The target is the propanediol utilization protein PduA: MGKAYGFFEIPSVTAAVVAVDIMCKTADVQFVTWEKKLGGRLVTIIIRGDVSAVAQAIEAAEQNGIKKPVSTVVIPSPHEEILRIINTSVNKVV

The starting minibinder is: SNPMLENFLEILADLAKEFKEDPNATDKEFQKVVSIAIKRFLESMLNNHPEVSPEELQAMKDMLEGFKTMIPKEVYDEAKKLLQ

The predicted pose of the binder on its target:
């Protein structure tokens, strides 16, 4: 029973910072990392915590953020391969 | 070099660019958003790397000192406390 992971993709760096802040203030989640895509036009936020906390955080950022996300995903217990992809993103590797 | 620190610095550069391009943006709004970004970055580093090496900890402290004059004293003091 591992932690759930949330992915929140949004079309602005400023909007991503505001969204992370809402997520972390709303629920007991950890901000894991963010990745910039398309020259900064898309930012993917990754958070983790209990599945209900991750879902609550994502809903709050969708409702109260300054921009609408392009996509969101909650993965309740990601497989080892997904965890490796997340860990690579966190380290930006190496 | 620290790849997570380099990624974070790119995010700060992109924030600055977005604020320069927005005619309605204020320095106060920029300082608020940058302060949030610094706090969340430091929390992410500490949470994702529970065995932070002395070299990594010093790099985080050096980064914070580089932003000292660009952020409110309250934010600097809080961030410095996280690194103790």

Every structure and binding effect described here is computed, not measured.

What does D14Y do, given that binder Asp14 lies against target Val13 and forms a salt bridge with target Lys36? It is predicted to be harmless but no better, so the starting design remains the template for further mutations. Tyr14 touches both residues and reaches target Gly39 and Gly40, which may offset the lost charge pair.

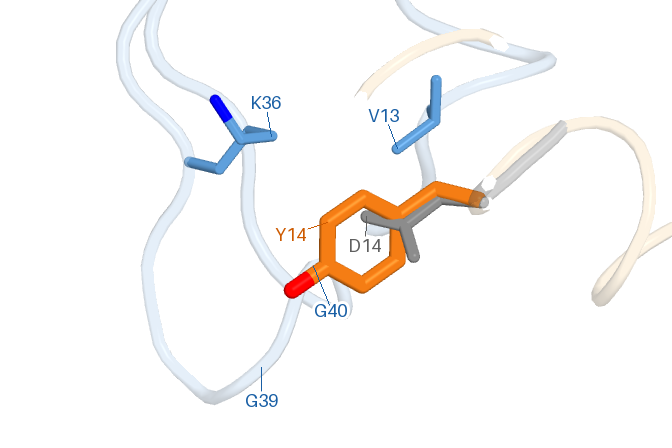
D14Y beside target Val13, Lys36, Gly39 and Gly40, with the old side chain gray, the new one orange and target residues blue. Dashes in these pictures mark polar contacts in a single prediction; the text counts only contacts that most of the models share.

How do L15Y and I36T fare, when binder Leu15 rests on target Val13, Thr14 and Val17, and binder Ile36 on Val17 and Asp21? The pair is predicted to be severely damaging. No reliable binding pose emerges; crowding by tyrosine or reduced hydrophobic contact from threonine could be responsible.

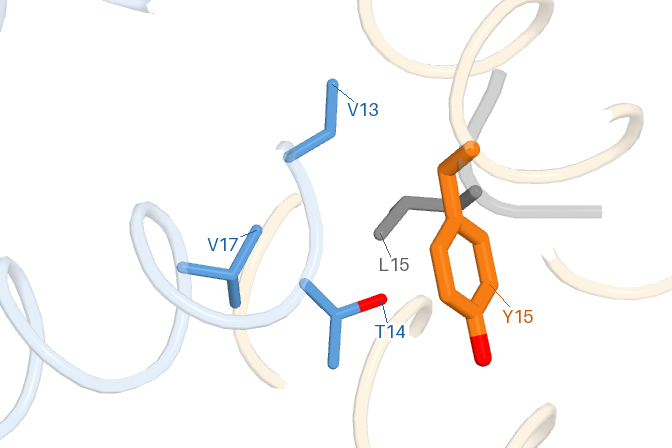
L15Y with target Val13, Thr14 and Val17.

What follows from K17E and N47E, where binder Lys17 has no stable partner and Asn47 touches target Gln30? This variant outperforms the template in silico and replaces it. Glu47 hydrogen-bonds to Gln30, while target Arg41 brushes binder Glu17, meets Glu18 and forms a salt bridge with Glu21. Removing a positive charge may make this helix more welcoming to arginine, though neither mutation is tested alone.

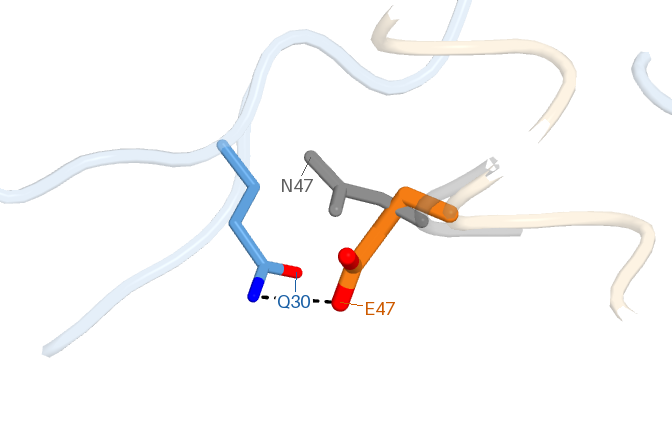
N47E with target Gln30.

What if E21Y replaces the binder's new partner for Arg41, while I36V shortens the side chain against target Val17 and Asp21? The combination is predicted to be harmful. Val36 keeps both neighbors, but Tyr21 makes no lasting contact, pointing to the lost salt bridge as the likelier cause.

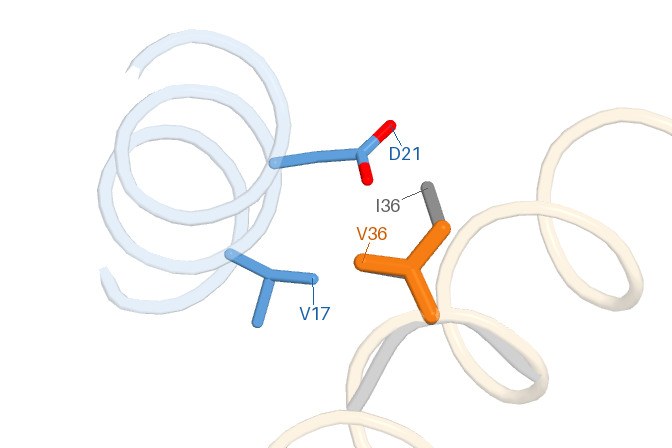
I36V with target Val17 and Asp21.

How does the binder respond to M4E and V52L, with Met4 grazing target Val90 and Val52 in a loop off the interface? The pair is predicted to be advantageous and is carried forward. Glu4 lightly touches target Thr33, Ser89, Val90 and Asn91, Leu52 stays out of contact, and binder Glu47 loses its hydrogen bond. Glutamate may suit this largely polar patch, but such faint contacts explain little.

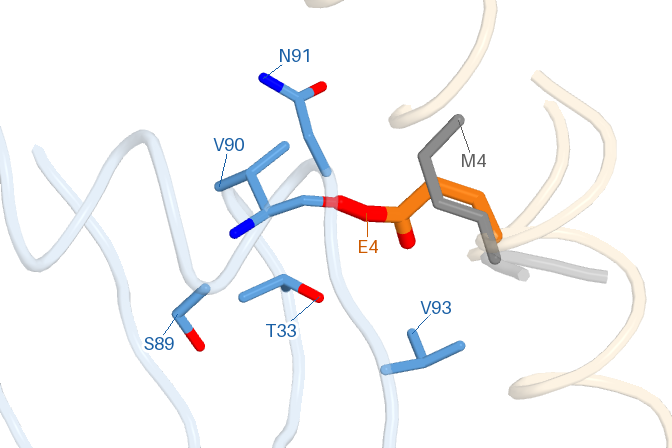
M4E with target Thr33, Ser89, Val90, Asn91 and Val93.

Does D27K matter, reversing a charge on the binder's second helix at a position with no target partner? It is predicted to be tolerated, without benefit, and is not kept. Lys27 also stays clear of the target, which probably explains the indifference.

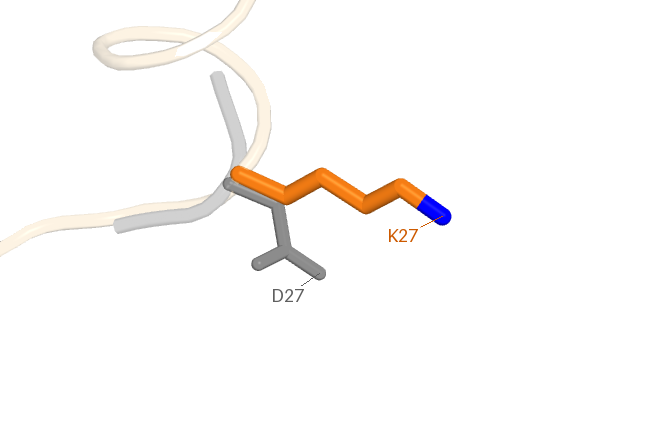
D27K, with no target residue near enough to draw.

What happens when F8T swaps the binder ring lying against target Trp34 for a small polar side chain? The mutation is predicted to be helpful and joins the template. Thr8 hydrogen-bonds to Trp34, and binder Pro3, Ile11 and Ala37 gain contacts with target Val90, Val13 and Trp34, respectively. The smaller residue plausibly lets the helices settle closer while giving the tryptophan a polar partner.

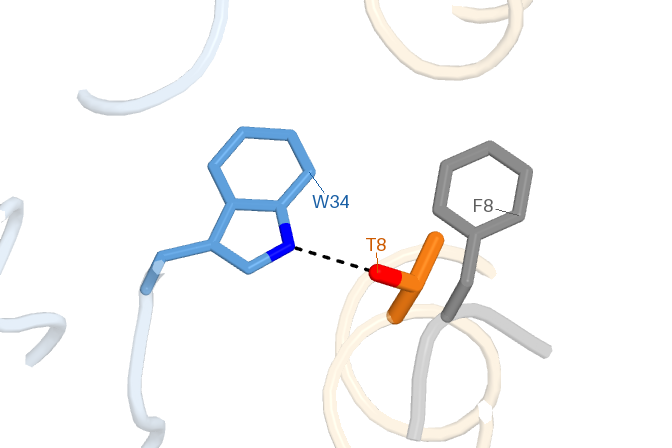
F8T with target Trp34.

What comes of combining P3V, E6Y, E18L and R40M? Binder Pro3 touches target Val90, Glu6 has no partner, and Glu18 hydrogen-bonds to target Ser12, Thr14 and the backbone of Val13 and Thr14. Binder Arg40 lies across target Val20, Cys24 and Phe31 and pairs with Asp21. The variant underperforms badly in silico, with no dependable pose. Leucine and methionine cannot reproduce those polar bonds, a likely but unisolated cause.

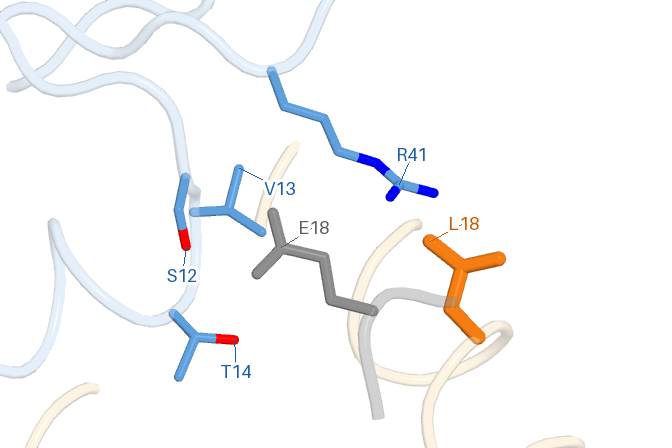
E18L, overlaid on the template's pose, with target Ser12, Val13, Thr14 and Arg41.

What about E74K, at a site on the binder's fourth helix that does not engage the target? It performs about level with the template in silico and is left behind. Lys74 finds no partner either, so the sign of this charge seems unimportant.

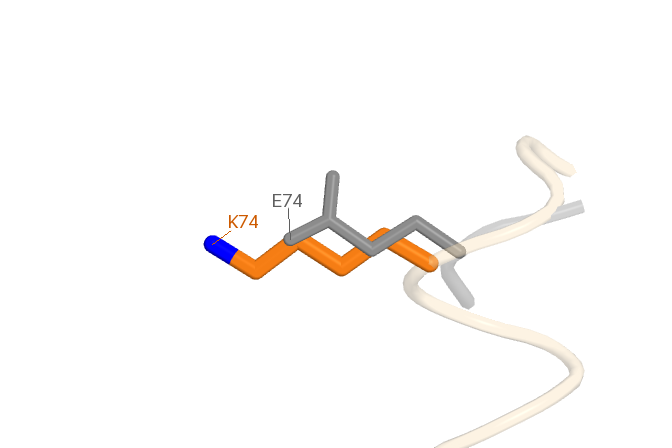
E74K, with no target residue within drawing range.

How do P3M and N7L play out, where binder Pro3 meets target Val90, and Asn7 touches target Glu35 and hydrogen-bonds to the Trp34 backbone? They are predicted to be very harmful. The binder can no longer be placed with confidence. Leucine's side chain cannot make that hydrogen bond, although losing proline near the start of the helix may also matter.

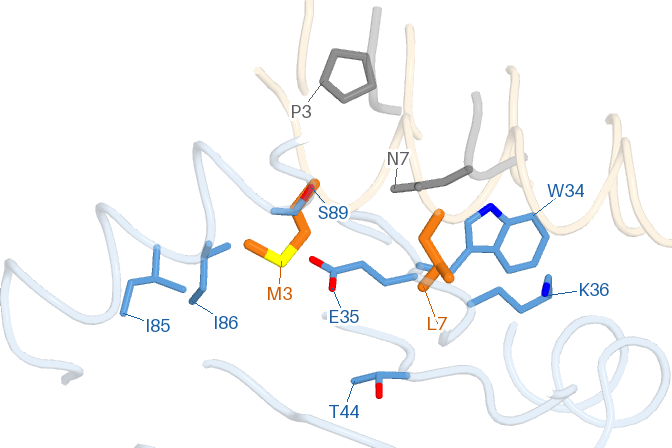
N7L and P3M, overlaid on the template's pose, with target residues including Trp34, Glu35, Lys36 and Ser89.

What is the effect of N7F, D14Q, E18S and R40V? These binder positions bond, in order, to the target's Trp34 backbone, Lys36, the stretch from Ser12 to Thr14, and Asp21. The set is predicted to be highly damaging and yields no trustworthy pose. Stripping polar anchors from both helices probably removes what aligns them, but this round cannot apportion the blame.

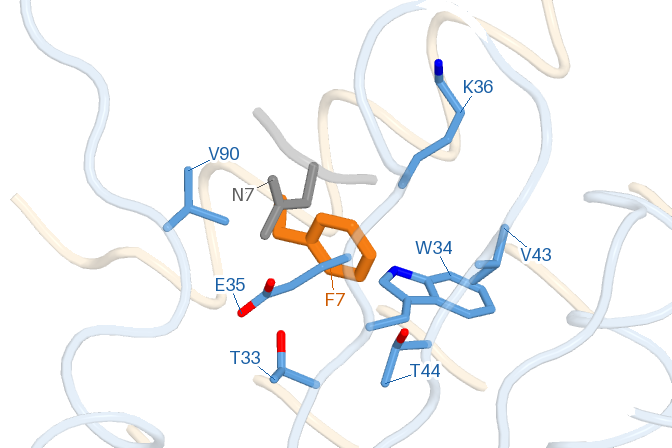
N7F, overlaid on the template's pose, with target residues including Thr33, Trp34, Glu35 and Lys36.

Where do K32R, F67Y, T69S and A79L lead, all at binder helix positions without stable target contact? Together they are predicted to be advantageous, and all enter the template. The new residues also stay off the target, so contacts do not explain the gain. Better support for the binder's own fold is one possibility.

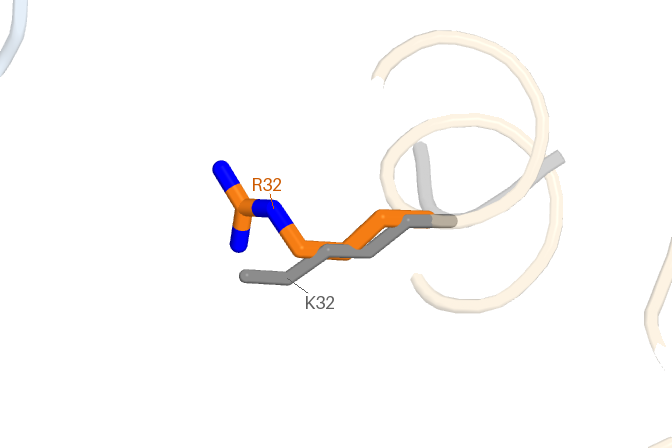
K32R, with no target residue close enough to show.

What do N7L, R40Y, S44L and E47L bring? Binder Asn7 holds the target's Trp34 backbone, Arg40 pairs with its Asp21, and Ser44 and Glu47 rest on its Phe31 and Gln30. The variant underperforms by a wide margin in silico. Leu7 only skims Trp34, Leu47 leaves Gln30, and binder Thr8 loses its hydrogen bond. Leu44 stays on Phe31, while Tyr40 trades the salt bridge for a hydrogen bond to Asp21. Added hydrophobic bulk seems a poor substitute for matched polar groups.

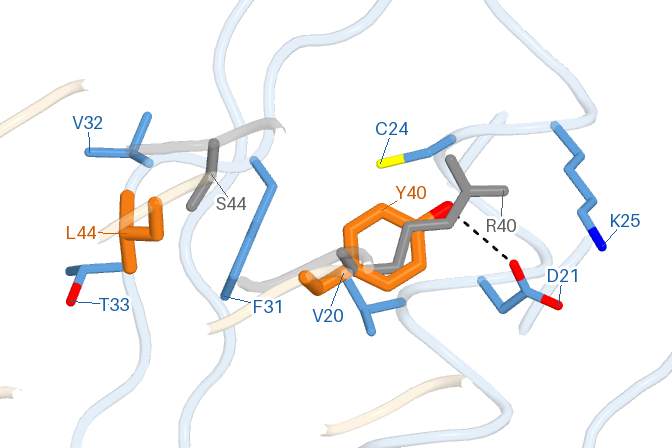
R40Y and S44L with target residues including Val20, Asp21, Cys24 and Phe31.

How does a round of E4N, N7W, V33Y and A37T turn out? On the target, binder Glu4 touches Val90, Asn7 bonds to the Trp34 backbone, Val33 meets Thr14 and Val17, and Ala37 meets Val17 and Trp34. The set is predicted to be strongly harmful. Asn4 hydrogen-bonds to target Thr33, Trp7 spreads from Trp34 to Lys36, and Tyr33 reaches target Val18. However, the backbone bond disappears, Thr37 misses Val17, and binder Phe19 leaves Thr14, suggesting that larger residues spoil the fit.

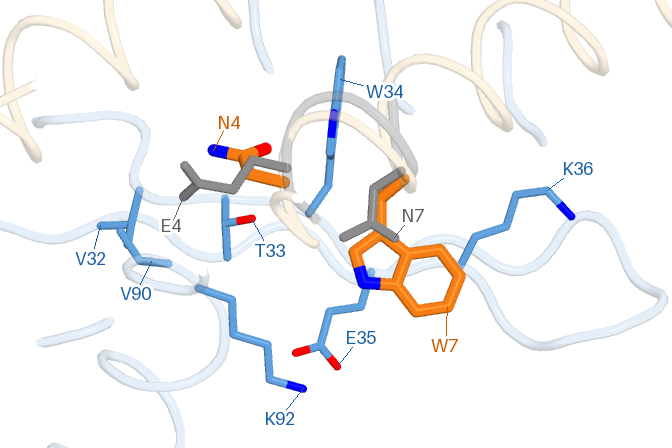
N7W and E4N with target residues including Thr33, Trp34, Glu35, Lys36 and Val90.

What results from E21Y with V33H, altering the binder's salt bridge to target Arg41 and its contact with target Thr14 and Val17? The pair greatly underperforms in silico, leaving the pose uncertain. The drop exceeds that of the earlier E21Y variant, hinting that bulky, polar histidine fits poorly where valine sits.

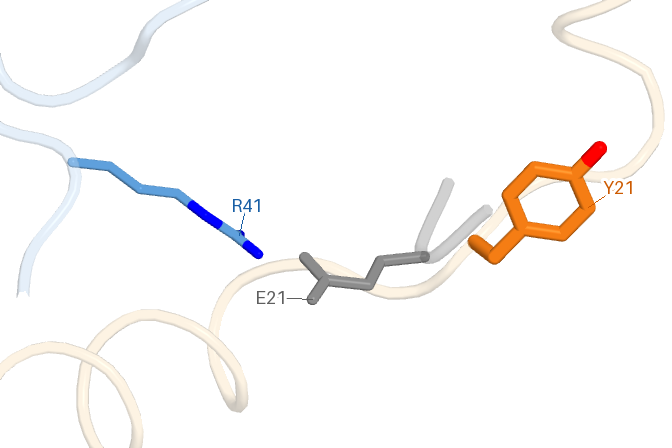
E21Y, overlaid on the template's pose, with target Arg41.

What changes with S1V and F19W, where binder Ser1 brushes target Val93 and Phe19 leans on target Thr14? The pair is predicted to be damaging. Neither new residue keeps a stable contact, and the larger tryptophan may be unable to occupy phenylalanine's place beside Thr14.

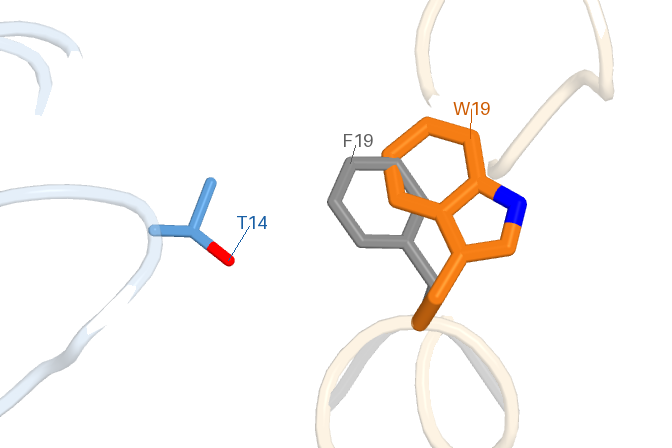
F19W with target Thr14.

How do P3I, D14Q, E21M and F41L compare with the template? Binder Pro3 touches target Val90 and Asn91, Asp14 and Glu21 pair with target Lys36 and Arg41, and Phe41 grazes target Phe31. The combination is predicted to be severely harmful, with no credible pose. Losing both charge pairs is a plausible cause, though Asp14 alone was replaceable by tyrosine, and the other mutations may contribute.

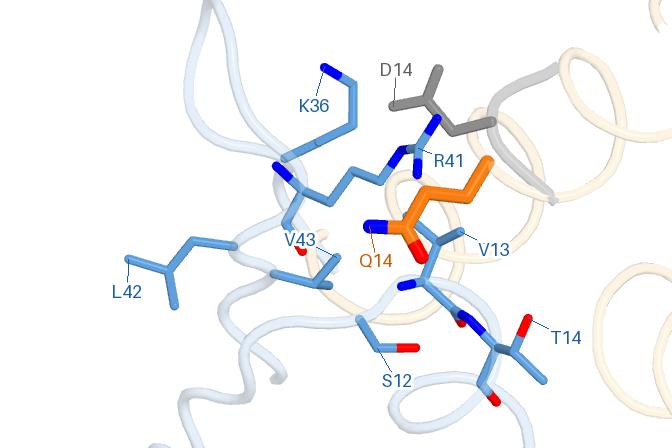
D14Q, overlaid on the template's pose, with target residues including Val13, Lys36 and Arg41.

The best design carries M4E, F8T, K17E, K32R, N47E, V52L, F67Y, T69S and A79L. It far outperforms the start in silico, with a confidently predicted interface.

Its sequence is: SNPELENTLEILADLAEEFKEDPNATDKEFQRVVSIAIKRFLESMLENHPELSPEELQAMKDMLEGYKSMIPKEVYDELKKLLQ

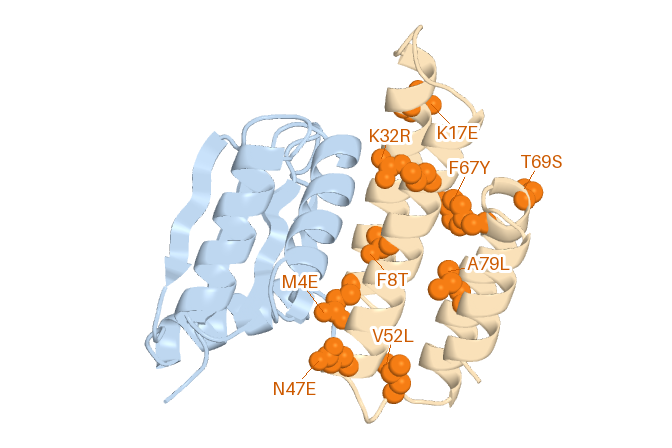
The final complex, with the target pale blue, the binder pale orange and side chains that differ from the start as orange spheres.

Against PduA, the predictions favor polar anchors around a snug hydrophobic center. On the binder's first helix, that means Asn7 bonding to the target's Trp34 backbone, a small hydroxyl-bearing Thr8 beside that tryptophan, Glu18 bonding to the target's Ser12 to Thr14 stretch, and acidic Glu21 facing target Arg41. Binder Asp14 pairs with target Lys36 but can give way to tyrosine. On the second helix, the favored design keeps Arg40 against target Asp21 and Phe31, Glu47 beside target Gln30, and the unvaried Asn48 bonding to the target's strand backbone.

Between these anchors, nonpolar binder residues Ile11, Leu15, Phe19, Val33, Ile36 and Ala37 cover target Val13, Thr14, Val17 and Trp34. The predictions argue against enlarging binder positions 15, 19, 33 and 37 or putting hydrophobic residues at 7, 18, 21 and 40, although these warnings rest on mutations made in combination.